# A helical minibinder against a phage gp6-like connector protein

The target is a phage gp6-like head-tail connector protein from Actinomycetes. Its binding site is a mostly helical, largely nonpolar surface bordered by loops and charged side chains.

Target sequence: MVTGQDVADFLGQGDDEQLVALAGQSVTIITAMARSYTRGNGFDDFGANDEIAAVITAATARLVANPEQLRVTIGGVQTDGFQGWTLAELFVLNRYRARIR

Starting binder, 76 residues: SEEEEKALRILVAMIEKDLSRMKGIFAEARRRGLSPGERARRVQAMVAEDEEALLREFEEEVPPAAPELEARHRAQ

A model of the two together, with the target as the first chain:
């Protein structure tokens, strides 16, 4: 499971307590969005698979780069909140969004 | 299929590249005292550049391969 500390550590900013906290809040929401988008595919009892975990980590890192943008995404997202996905991230998630029928 | 796995590897590699570039942007922002807004603009510029590169690479990988696959399919 990807944590806020994991994201901050990856960015070389693991000593930035505020960034860790923001990443922790963001990663929880982004993980839930990814899980919803894939309809649970690519997730198990321990979290996302490696490809989806990379998506979650990158999207979280991108969001915490601008705390003002993060506030709008988390506090003011009106619909699906897909403002966090790049094209590459979306294509990975779509691979796991199987048509049910 | 092998083409789907190749596409997945390319996509994951791009995501890992984005992460590595963001690490550098955060380090530079901290070292140089860049504002959060300037940090964010650099991240956004990096994303836009990588998305353009992805679109060009994806078109080169798919359109040319599709005609070749059709030709091989008919030959069999």
């Amino acid at each position: 499971m990807v944590t806020g500390q994991d994201v901050a550590d990856f960015l070389g900013q693991g000593d930035d307590e505020q960034l860790v906290a923001l990443a922790g809040q963001s990663v929880t929401i982004i993980t839930a969005m990814a899980r919803s988008y894939t309809r649970g595919n690519g997730f198990d009892d321990f979290g996302a698979n490696d490809e989806i975990a990379a998506v979650i980590t990158a999207a979280t890192a991108r969001l915490v780069a601008n705390p003002e943008q993060l506030r709008v995404t988390i506090g003011g997202v009106q619909t699906d909140g897909f403002q966090g996905w790049t094209l590459a991230e979306l294509f990975v998630l779509n691979r796991y969004r199987a048509r049910i029928r | 299929s092998e083409e789907e796995e190749k596409a997945l590897r390319i996509l994951v590699a791009m995501i890992e590249k984005d992460l590595s570039r963001m690490k550098g942007i955060f380090a530079e922002a901290r070292r140089r005292g860049l504002s959060p807004g300037e940090r964010a603009r650099r991240v956004q510029a990096m994303v836009a550049e990588d998305e353009e590169a992805l679109l060009r690479e994806f078109e080169e990988e798919v359109p040319p391969a599709a005609p070749e696959l059709e030709a091989r399919h008919r030959a069999q």

Every structure and outcome here is predicted, and none is measured. A script chooses the changes, and each candidate is built from and compared with the current lead, the best design so far. Changes always refer to binder residues.

## Around target Gln13 and Ala65

The first candidate is p.Leu8Met + p.Phe26Leu + p.Ala27Val + p.Arg30Gln, all in helix 1. Leu8 touches target Glu51, Val92 and Arg95, while Phe26 nestles among target Leu11, Gln13, Leu19, Val64 and Ala65. Ala27 grazes target Gln13, to which Arg30 hydrogen-bonds while pairing with target Asp15. Predicted binding is greatly reduced. Met8 keeps its partners, but Leu26 reaches only target Leu11 and Ala65, Val27 has no steady contact, and Gln30 loses the salt bridge. The missing ring and charge are plausible causes, though neither is isolated.

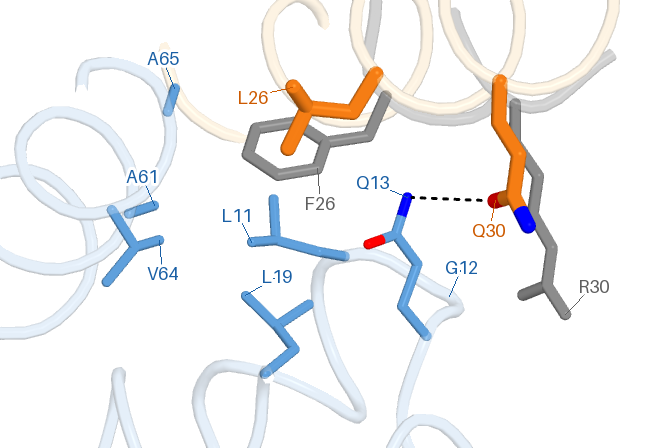
Changes p.Phe26Leu + p.Arg30Gln, old side chains gray and new ones orange, with target residues including Leu11, Gln13 and Ala65 in blue. Dashes in these pictures mark polar contacts in a single prediction; only those that persist from model to model count as bonds in the text.

In helix 3, p.Arg72Ala replaces an arginine that has no steady target contact. The result is a better predicted binder and becomes the current lead. Ala72 makes no steady contact either, and although binder Ile15 gains target Val55, the contacts do not clearly explain the improvement.

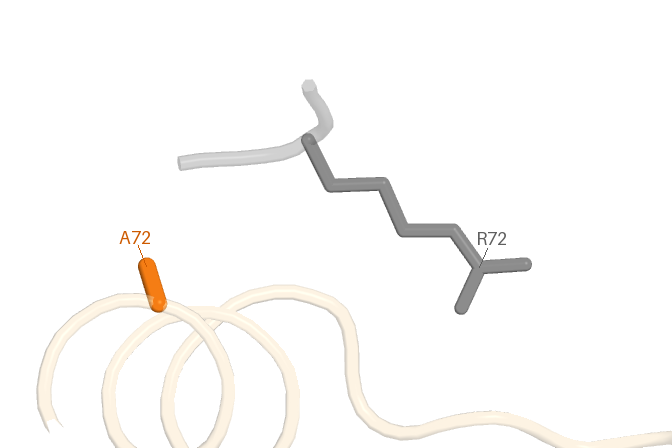
Change p.Arg72Ala, with the old binder laid onto the new pose and no target residue close enough to draw.

Next comes p.Glu4His + p.Met22Phe + p.Ala40Ser + p.Val43Gly. The Glu4 backbone hydrogen-bonds to target Arg95, and Met22 lies against target Ala58, Ala61 and Arg62. In helix 2, Ala40 meets target Asn66, and Val43 target Arg62 and Ala65. By the model, this candidate is far less likely to bind. No reliable complex emerges; crowding at 22 or a helix loosened by glycine could contribute.

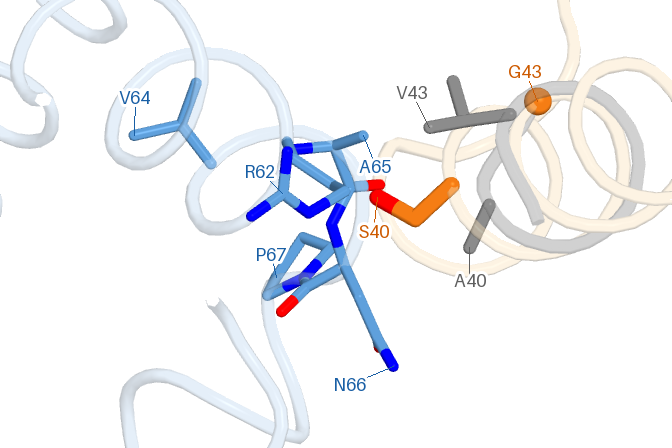
Changes p.Ala40Ser + p.Val43Gly, overlaid on the earlier pose near target Arg62, Ala65 and Asn66.

The change p.Arg39Glu reverses the charge of a helix 2 residue that hydrogen-bonds to the backbone of target Val64 and Ala65. The modelled interaction gets much weaker. Glu39 only brushes target Ala65, and binder Arg30 loses its salt bridge. Arginine probably suits the carbonyls exposed at this target helix end, to which glutamate cannot donate hydrogen bonds.

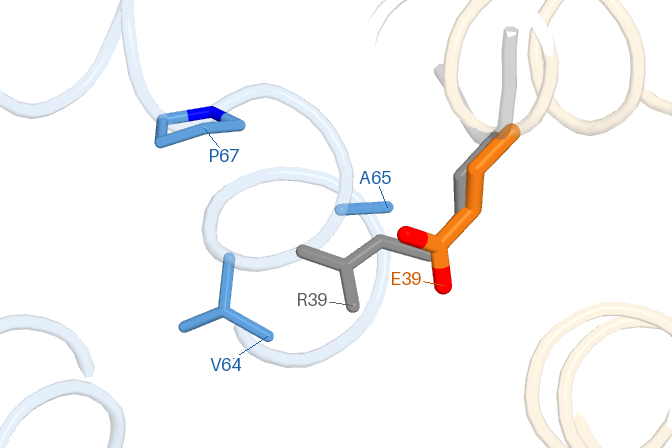
Change p.Arg39Glu beside target Val64, Ala65 and Pro67.

## The target stretch from Trp85 to Arg95

With p.Leu8Phe, a ring replaces the helix 1 leucine resting on target Glu51 and Val92. Predicted binding is essentially unchanged, and the current lead stays. Phe8 adds target Arg95, which also pairs with binder Glu5, while binder Leu54 loses target Phe91. The position appears to have room for a ring without needing one.

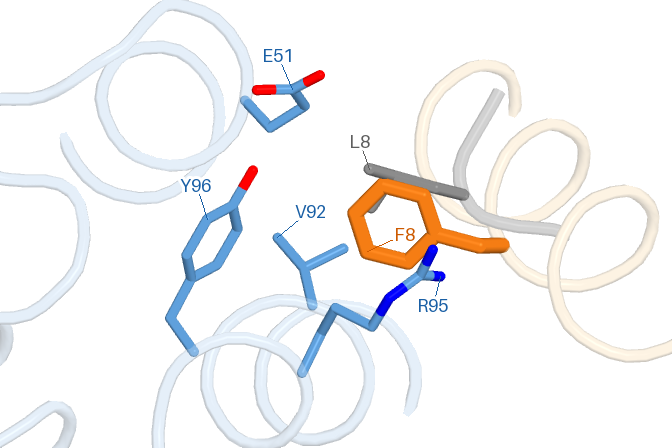
Change p.Leu8Phe among target Glu51, Val92, Arg95 and Tyr96.

Further along helix 1, p.Met14Thr shortens a side chain with no steady target contact in the current lead. The candidate is about as likely to bind, by the model, and is not adopted. Thr14 touches target Ala88, but packing lost elsewhere may offset that gain.

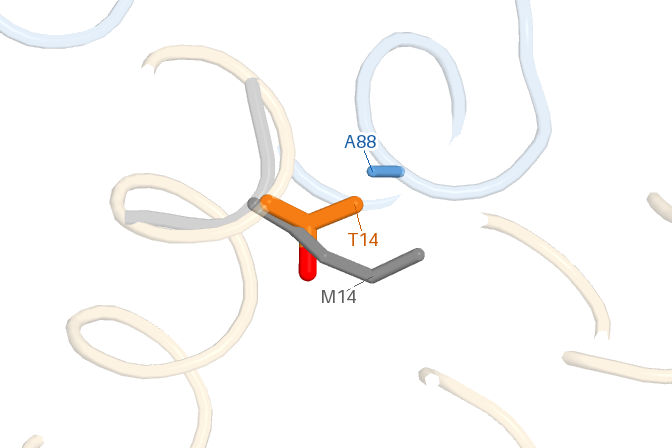
Change p.Met14Thr next to target Ala88.

In helix 2, p.Glu51Leu replaces a glutamate that touches target Thr86 and Leu87 and hydrogen-bonds to the latter's backbone. This is predicted to diminish binding. Leu51 still meets target Leu87, but its nonpolar side chain cannot accept the hydrogen bond, which likely accounts for the loss.

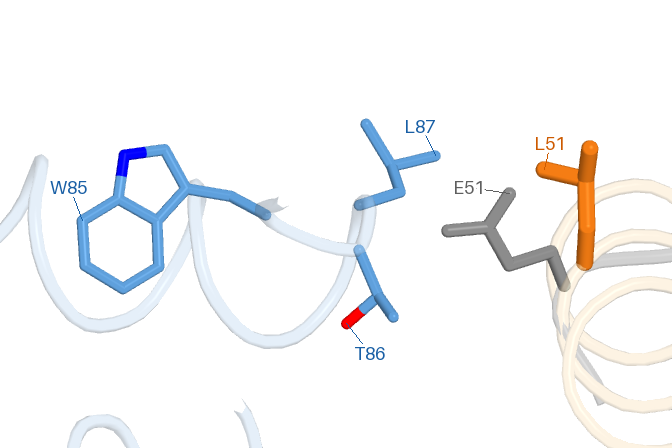
Change p.Glu51Leu beside target Trp85, Thr86 and Leu87.

## The central surface and its flanks

The candidate p.Glu4Lys + p.Asp18Ser + p.Leu19Phe + p.Ala40Met spans two helices. Leu19 sits on target Thr57 and Ala58, Glu4 and Ala40 meet target Arg95 and Asn66 respectively, and Asp18 has no steady partner. It is a much poorer predicted binder. Phe19 and Met40 keep the same neighbours, Lys4 only skims target Arg95, and binder Ile15 loses target Val55. These modest shifts leave so large a drop unexplained.

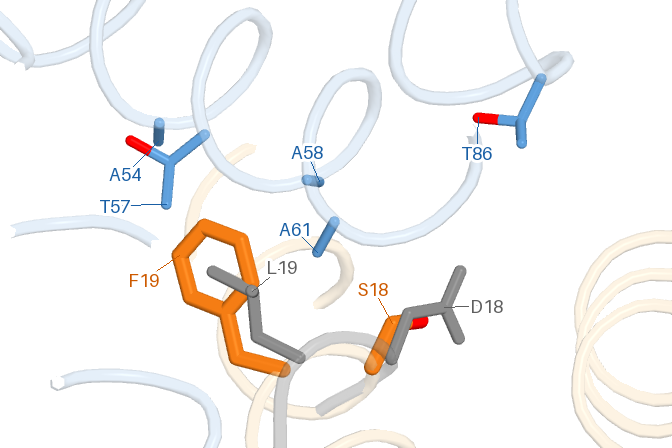
Changes p.Leu19Phe + p.Asp18Ser near target Ala54, Thr57 and Ala58.

In helix 1, p.Lys23Leu replaces a lysine lying against target Leu11. Predicted binding is sharply reduced, and the binder cannot be placed with confidence. Lysine's reach or charge may matter, although its packing contact alone does not explain the effect.

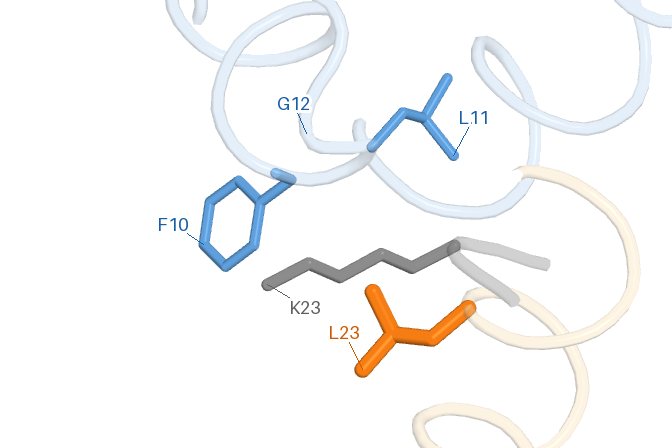
Change p.Lys23Leu, overlaid on the earlier pose near target Phe10, Leu11 and Gly12.

Another candidate combines p.Glu4Lys + p.Glu5Gln + p.Leu11Lys + p.Leu55Asp. Binder Leu11 covers target Ala88 and Phe91, Leu55 touches target Leu87, Glu4 bonds to target Arg95, and Glu5 lacks a steady partner. The model finds binding far less likely and offers no dependable pose. Placing charges against a nonpolar patch is a plausible cause.

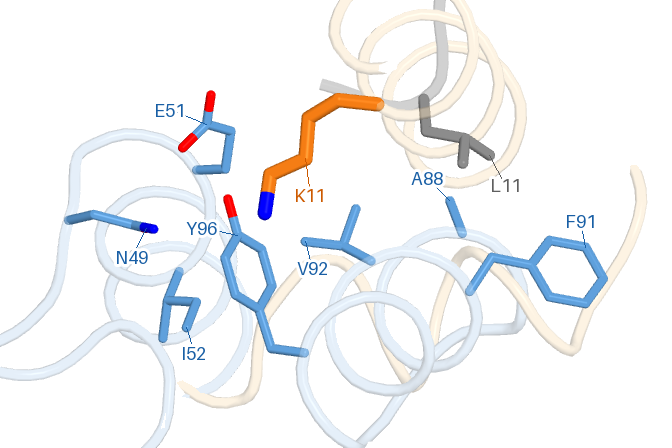
Change p.Leu11Lys, overlaid on the earlier pose near target Ala88, Phe91 and Val92.

In p.Val12Ile + p.Pro36Ala + p.Glu51Met + p.Phe58Trp, the old residues touch, in order, target Glu51, Pro67, the Thr86–Leu87 pair and Phe91. The modelled interaction becomes far weaker. Most contacts survive and Ile12 adds target Val92, but Met51 loses target Thr86 and the backbone hydrogen bond. The drop exceeds that of p.Glu51Leu, so the other changes may share responsibility.

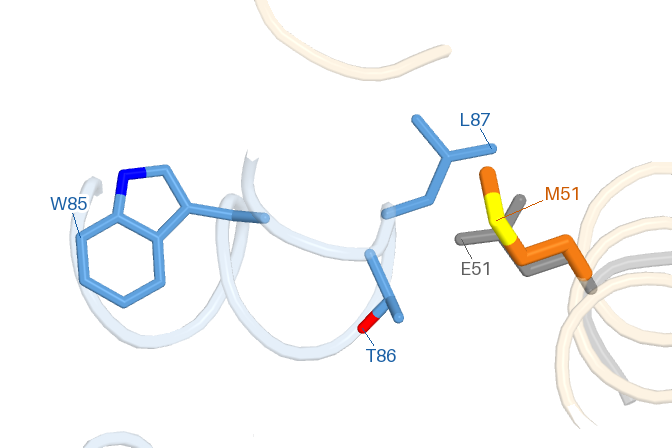
Change p.Glu51Met beside target Trp85, Thr86 and Leu87.

The set p.Glu4Asp + p.Leu8Asp + p.Leu11Met + p.Leu19Trp runs along helix 1. Glu4 bonds to target Arg95, and the leucines cover target Glu51 and Val92, Ala88 and Phe91, and Thr57 and Ala58, respectively. Together the changes are predicted to diminish binding greatly. Asp8 pairs with target Arg95 but sits near the like charge of target Glu51. Trp19 adds target Phe10 and Ala54, while binder Val12, Ile15 and Phe26 lose contacts. Repulsion and excess bulk may both contribute.

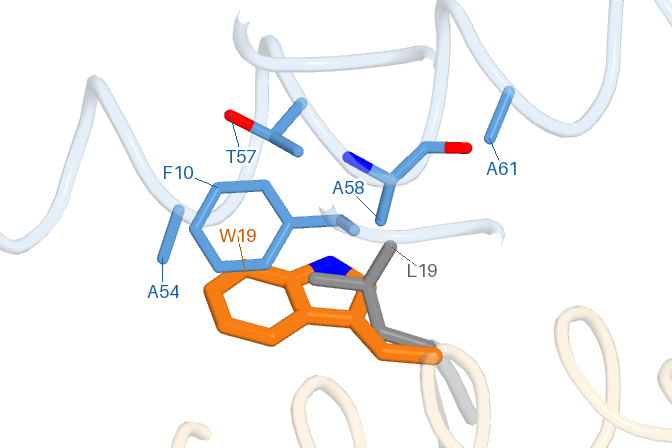
Change p.Leu19Trp among target Phe10, Ala54, Thr57 and Ala58.

The candidate p.Glu4Asp + p.Arg39Lys + p.Glu51Lys + p.Phe58Leu alters Arg39 and Glu51, both bonded to the target backbone, along with Glu4 at target Arg95 and Phe58 at target Phe91. Predicted binding is reduced. Asp4 forms a salt bridge with target Arg95 and Leu58 keeps its partner, but Lys39 merely touches target Ala65 and Lys51 has no steady contact. The lost hydrogen bonds probably outweigh the new pairing.

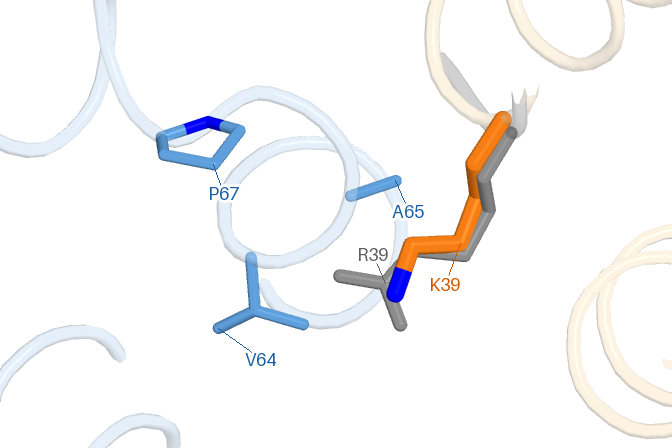
Change p.Arg39Lys beside target Val64, Ala65 and Pro67.

The same backbone-bonding pair features in p.Met14Lys + p.Ile15Tyr + p.Arg39Ser + p.Glu51Ser. Met14 has no steady partner, whereas Ile15 fits among target Ala54, Val55, Ala88 and Glu89. This is a far poorer predicted binder, with no trustworthy pose. Tyrosine may be too large for that space, and the serines too short to reach the target backbone.

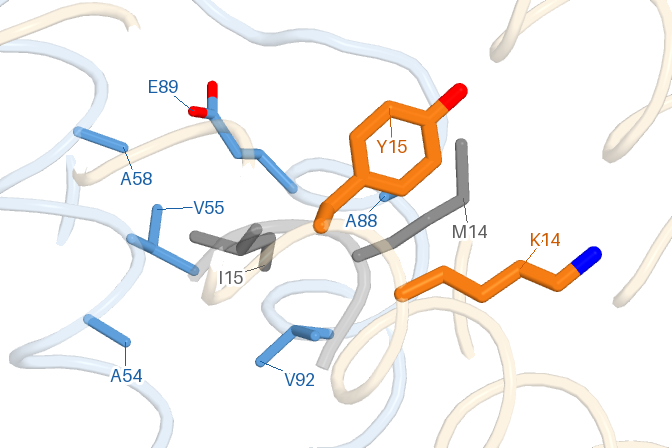
Changes p.Ile15Tyr + p.Met14Lys, overlaid on the earlier pose near target Ala54, Val55, Ala88 and Glu89.

## The target's Leu87–Phe91 patch and Phe10–Leu11 edge

The change p.Leu11Phe enlarges the helix 1 residue on target Ala88 and Phe91. The modelled interaction stays about as strong, so the current lead remains. Phe11 keeps both partners, and target Phe91 gains binder Ala7 and Leu8 while losing binder Leu54 and Phe58, apparently an even trade.

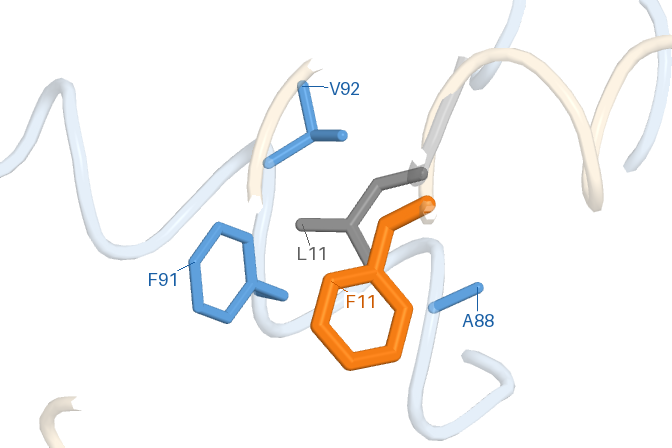
Change p.Leu11Phe against target Ala88, Phe91 and Val92.

In helix 2, p.Leu55Tyr replaces a leucine touching target Leu87. Predicted binding is about the same, and the change is not kept. Tyr55 holds that contact and binder Phe58 joins it, suggesting that a ring serves here as well as leucine.

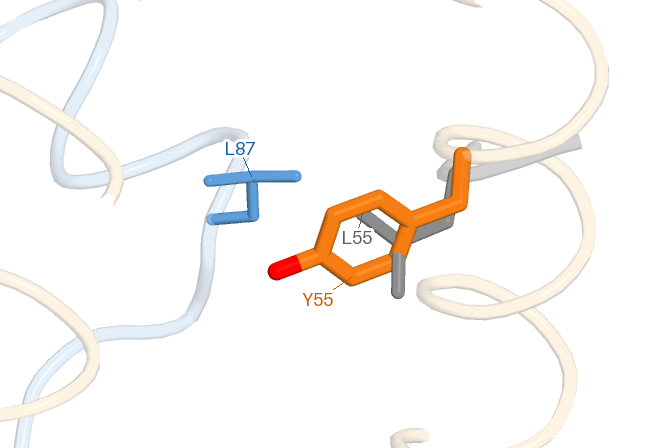
Change p.Leu55Tyr next to target Leu87.

The combination p.Leu8Phe + p.Met14Thr + p.Glu57Arg + p.His73Arg involves all three helices. Of the old residues, only Leu8 has steady contacts, with target Glu51 and Val92. The set is predicted to boost binding and becomes the current lead. Phe8 adds target Arg95, which also pairs with binder Glu5; Thr14 meets target Ala88, Arg73 meets target Leu87, and Arg57 has no steady partner. The changes at 8 and 14 are each neutral alone, so the gain may come from the arginines or from the combination.

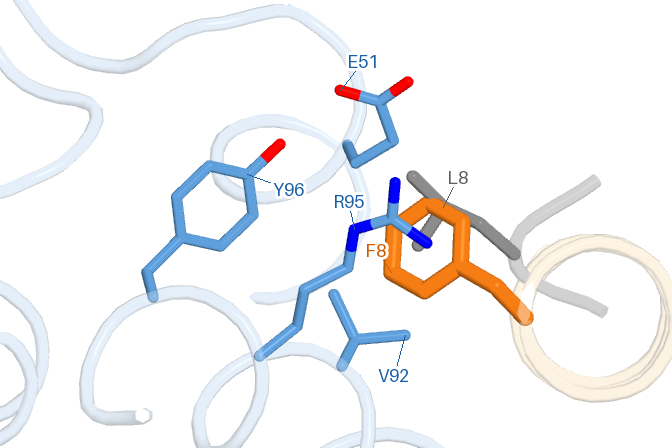
Change p.Leu8Phe with target Glu51, Val92, Arg95 and Tyr96.

Built on this lead is p.Lys23Arg + p.Arg30Glu + p.Arg39Lys + p.Glu51Pro. Lys23 touches target Phe10 and Leu11, Arg30 engages target Gln13 and Asp15, Arg39 bonds to target Val64 and Ala65, and binder Glu51 rests on target Leu87. Binding is far less likely, by the model, and no convincing complex forms. Glu30 may repel target Asp15 and proline may distort helix 2, but the effects cannot be separated.

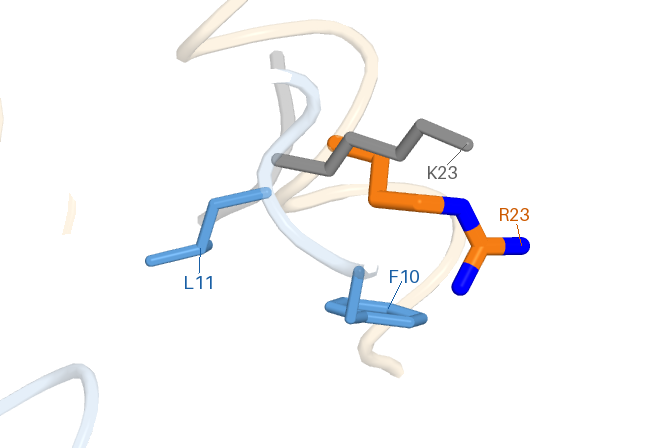
Change p.Lys23Arg, overlaid on the earlier pose near target Phe10 and Leu11.

With p.Thr14Trp, a large ring replaces the helix 1 threonine on target Ala88. The modelled interaction gets weaker. Trp14 keeps that partner, but contacts shift elsewhere: among other gains and losses, binder Leu19 leaves target Ala54 and binder Lys23 leaves target Phe10. The bulk may nudge the helix out of its preferred position.

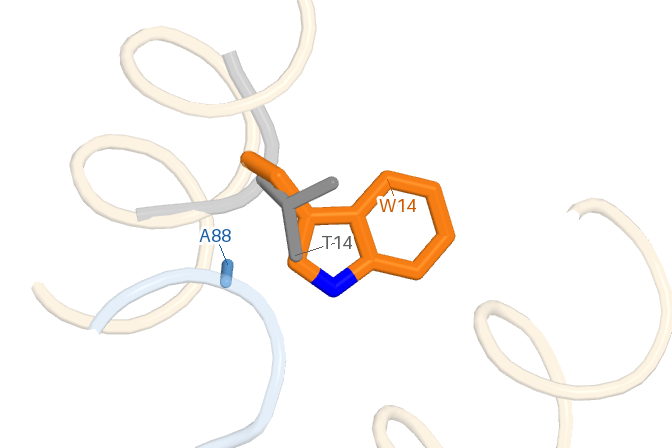
Change p.Thr14Trp next to target Ala88.

## The whole interface

The best design carries p.Leu8Phe + p.Met14Thr + p.Glu57Arg + p.Arg72Ala + p.His73Arg. It is a far better predicted binder than the start, with a confidently modelled interface.

Final sequence: SEEEEKAFRILVATIEKDLSRMKGIFAEARRRGLSPGERARRVQAMVAEDEEALLRRFEEEVPPAAPELEAARRAQ

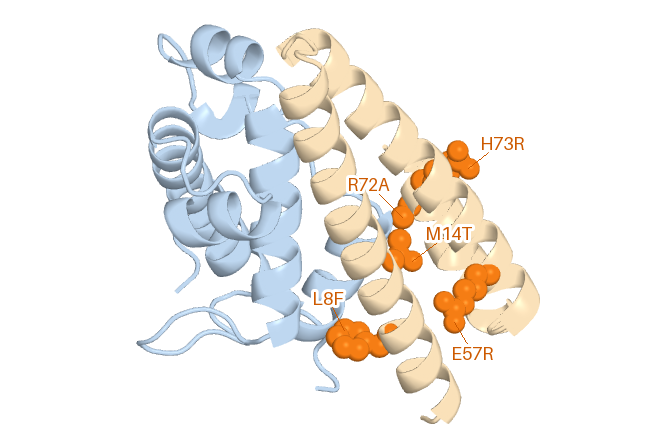
The final complex, with the target pale blue, the binder pale orange and side chains that differ from the start as orange spheres.

The predictions favor a nonpolar face on binder helix 1, formed by positions 8, 11, 15, 19, 22 and 26. Leucine or phenylalanine serves at 8 and 11, and methionine or threonine suits neighbouring 14. Medium-sized side chains at 15, 19 and 22 and a ring at 26 look preferable, though that evidence comes only from combined changes. Helix 3 helps cover the target's nonpolar patch, with Leu69, Ala72 and Arg73 lying against target Leu87 or Phe91 in the final model.

Among polar binder residues, the predictions favor Arg39 at the backbone of target Val64 and Ala65, Lys23 beside target Leu11, and Glu51 beside target Leu87, although the final model lacks Glu51's earlier hydrogen bond. Arg30, facing target Gln13 and Asp15, has less direct support. The models argue against an acid at 39, leucine at 23 or 51 and tryptophan at 14, and more tentatively against charges at 8, 11 or 55 and glycine or proline within helix 2.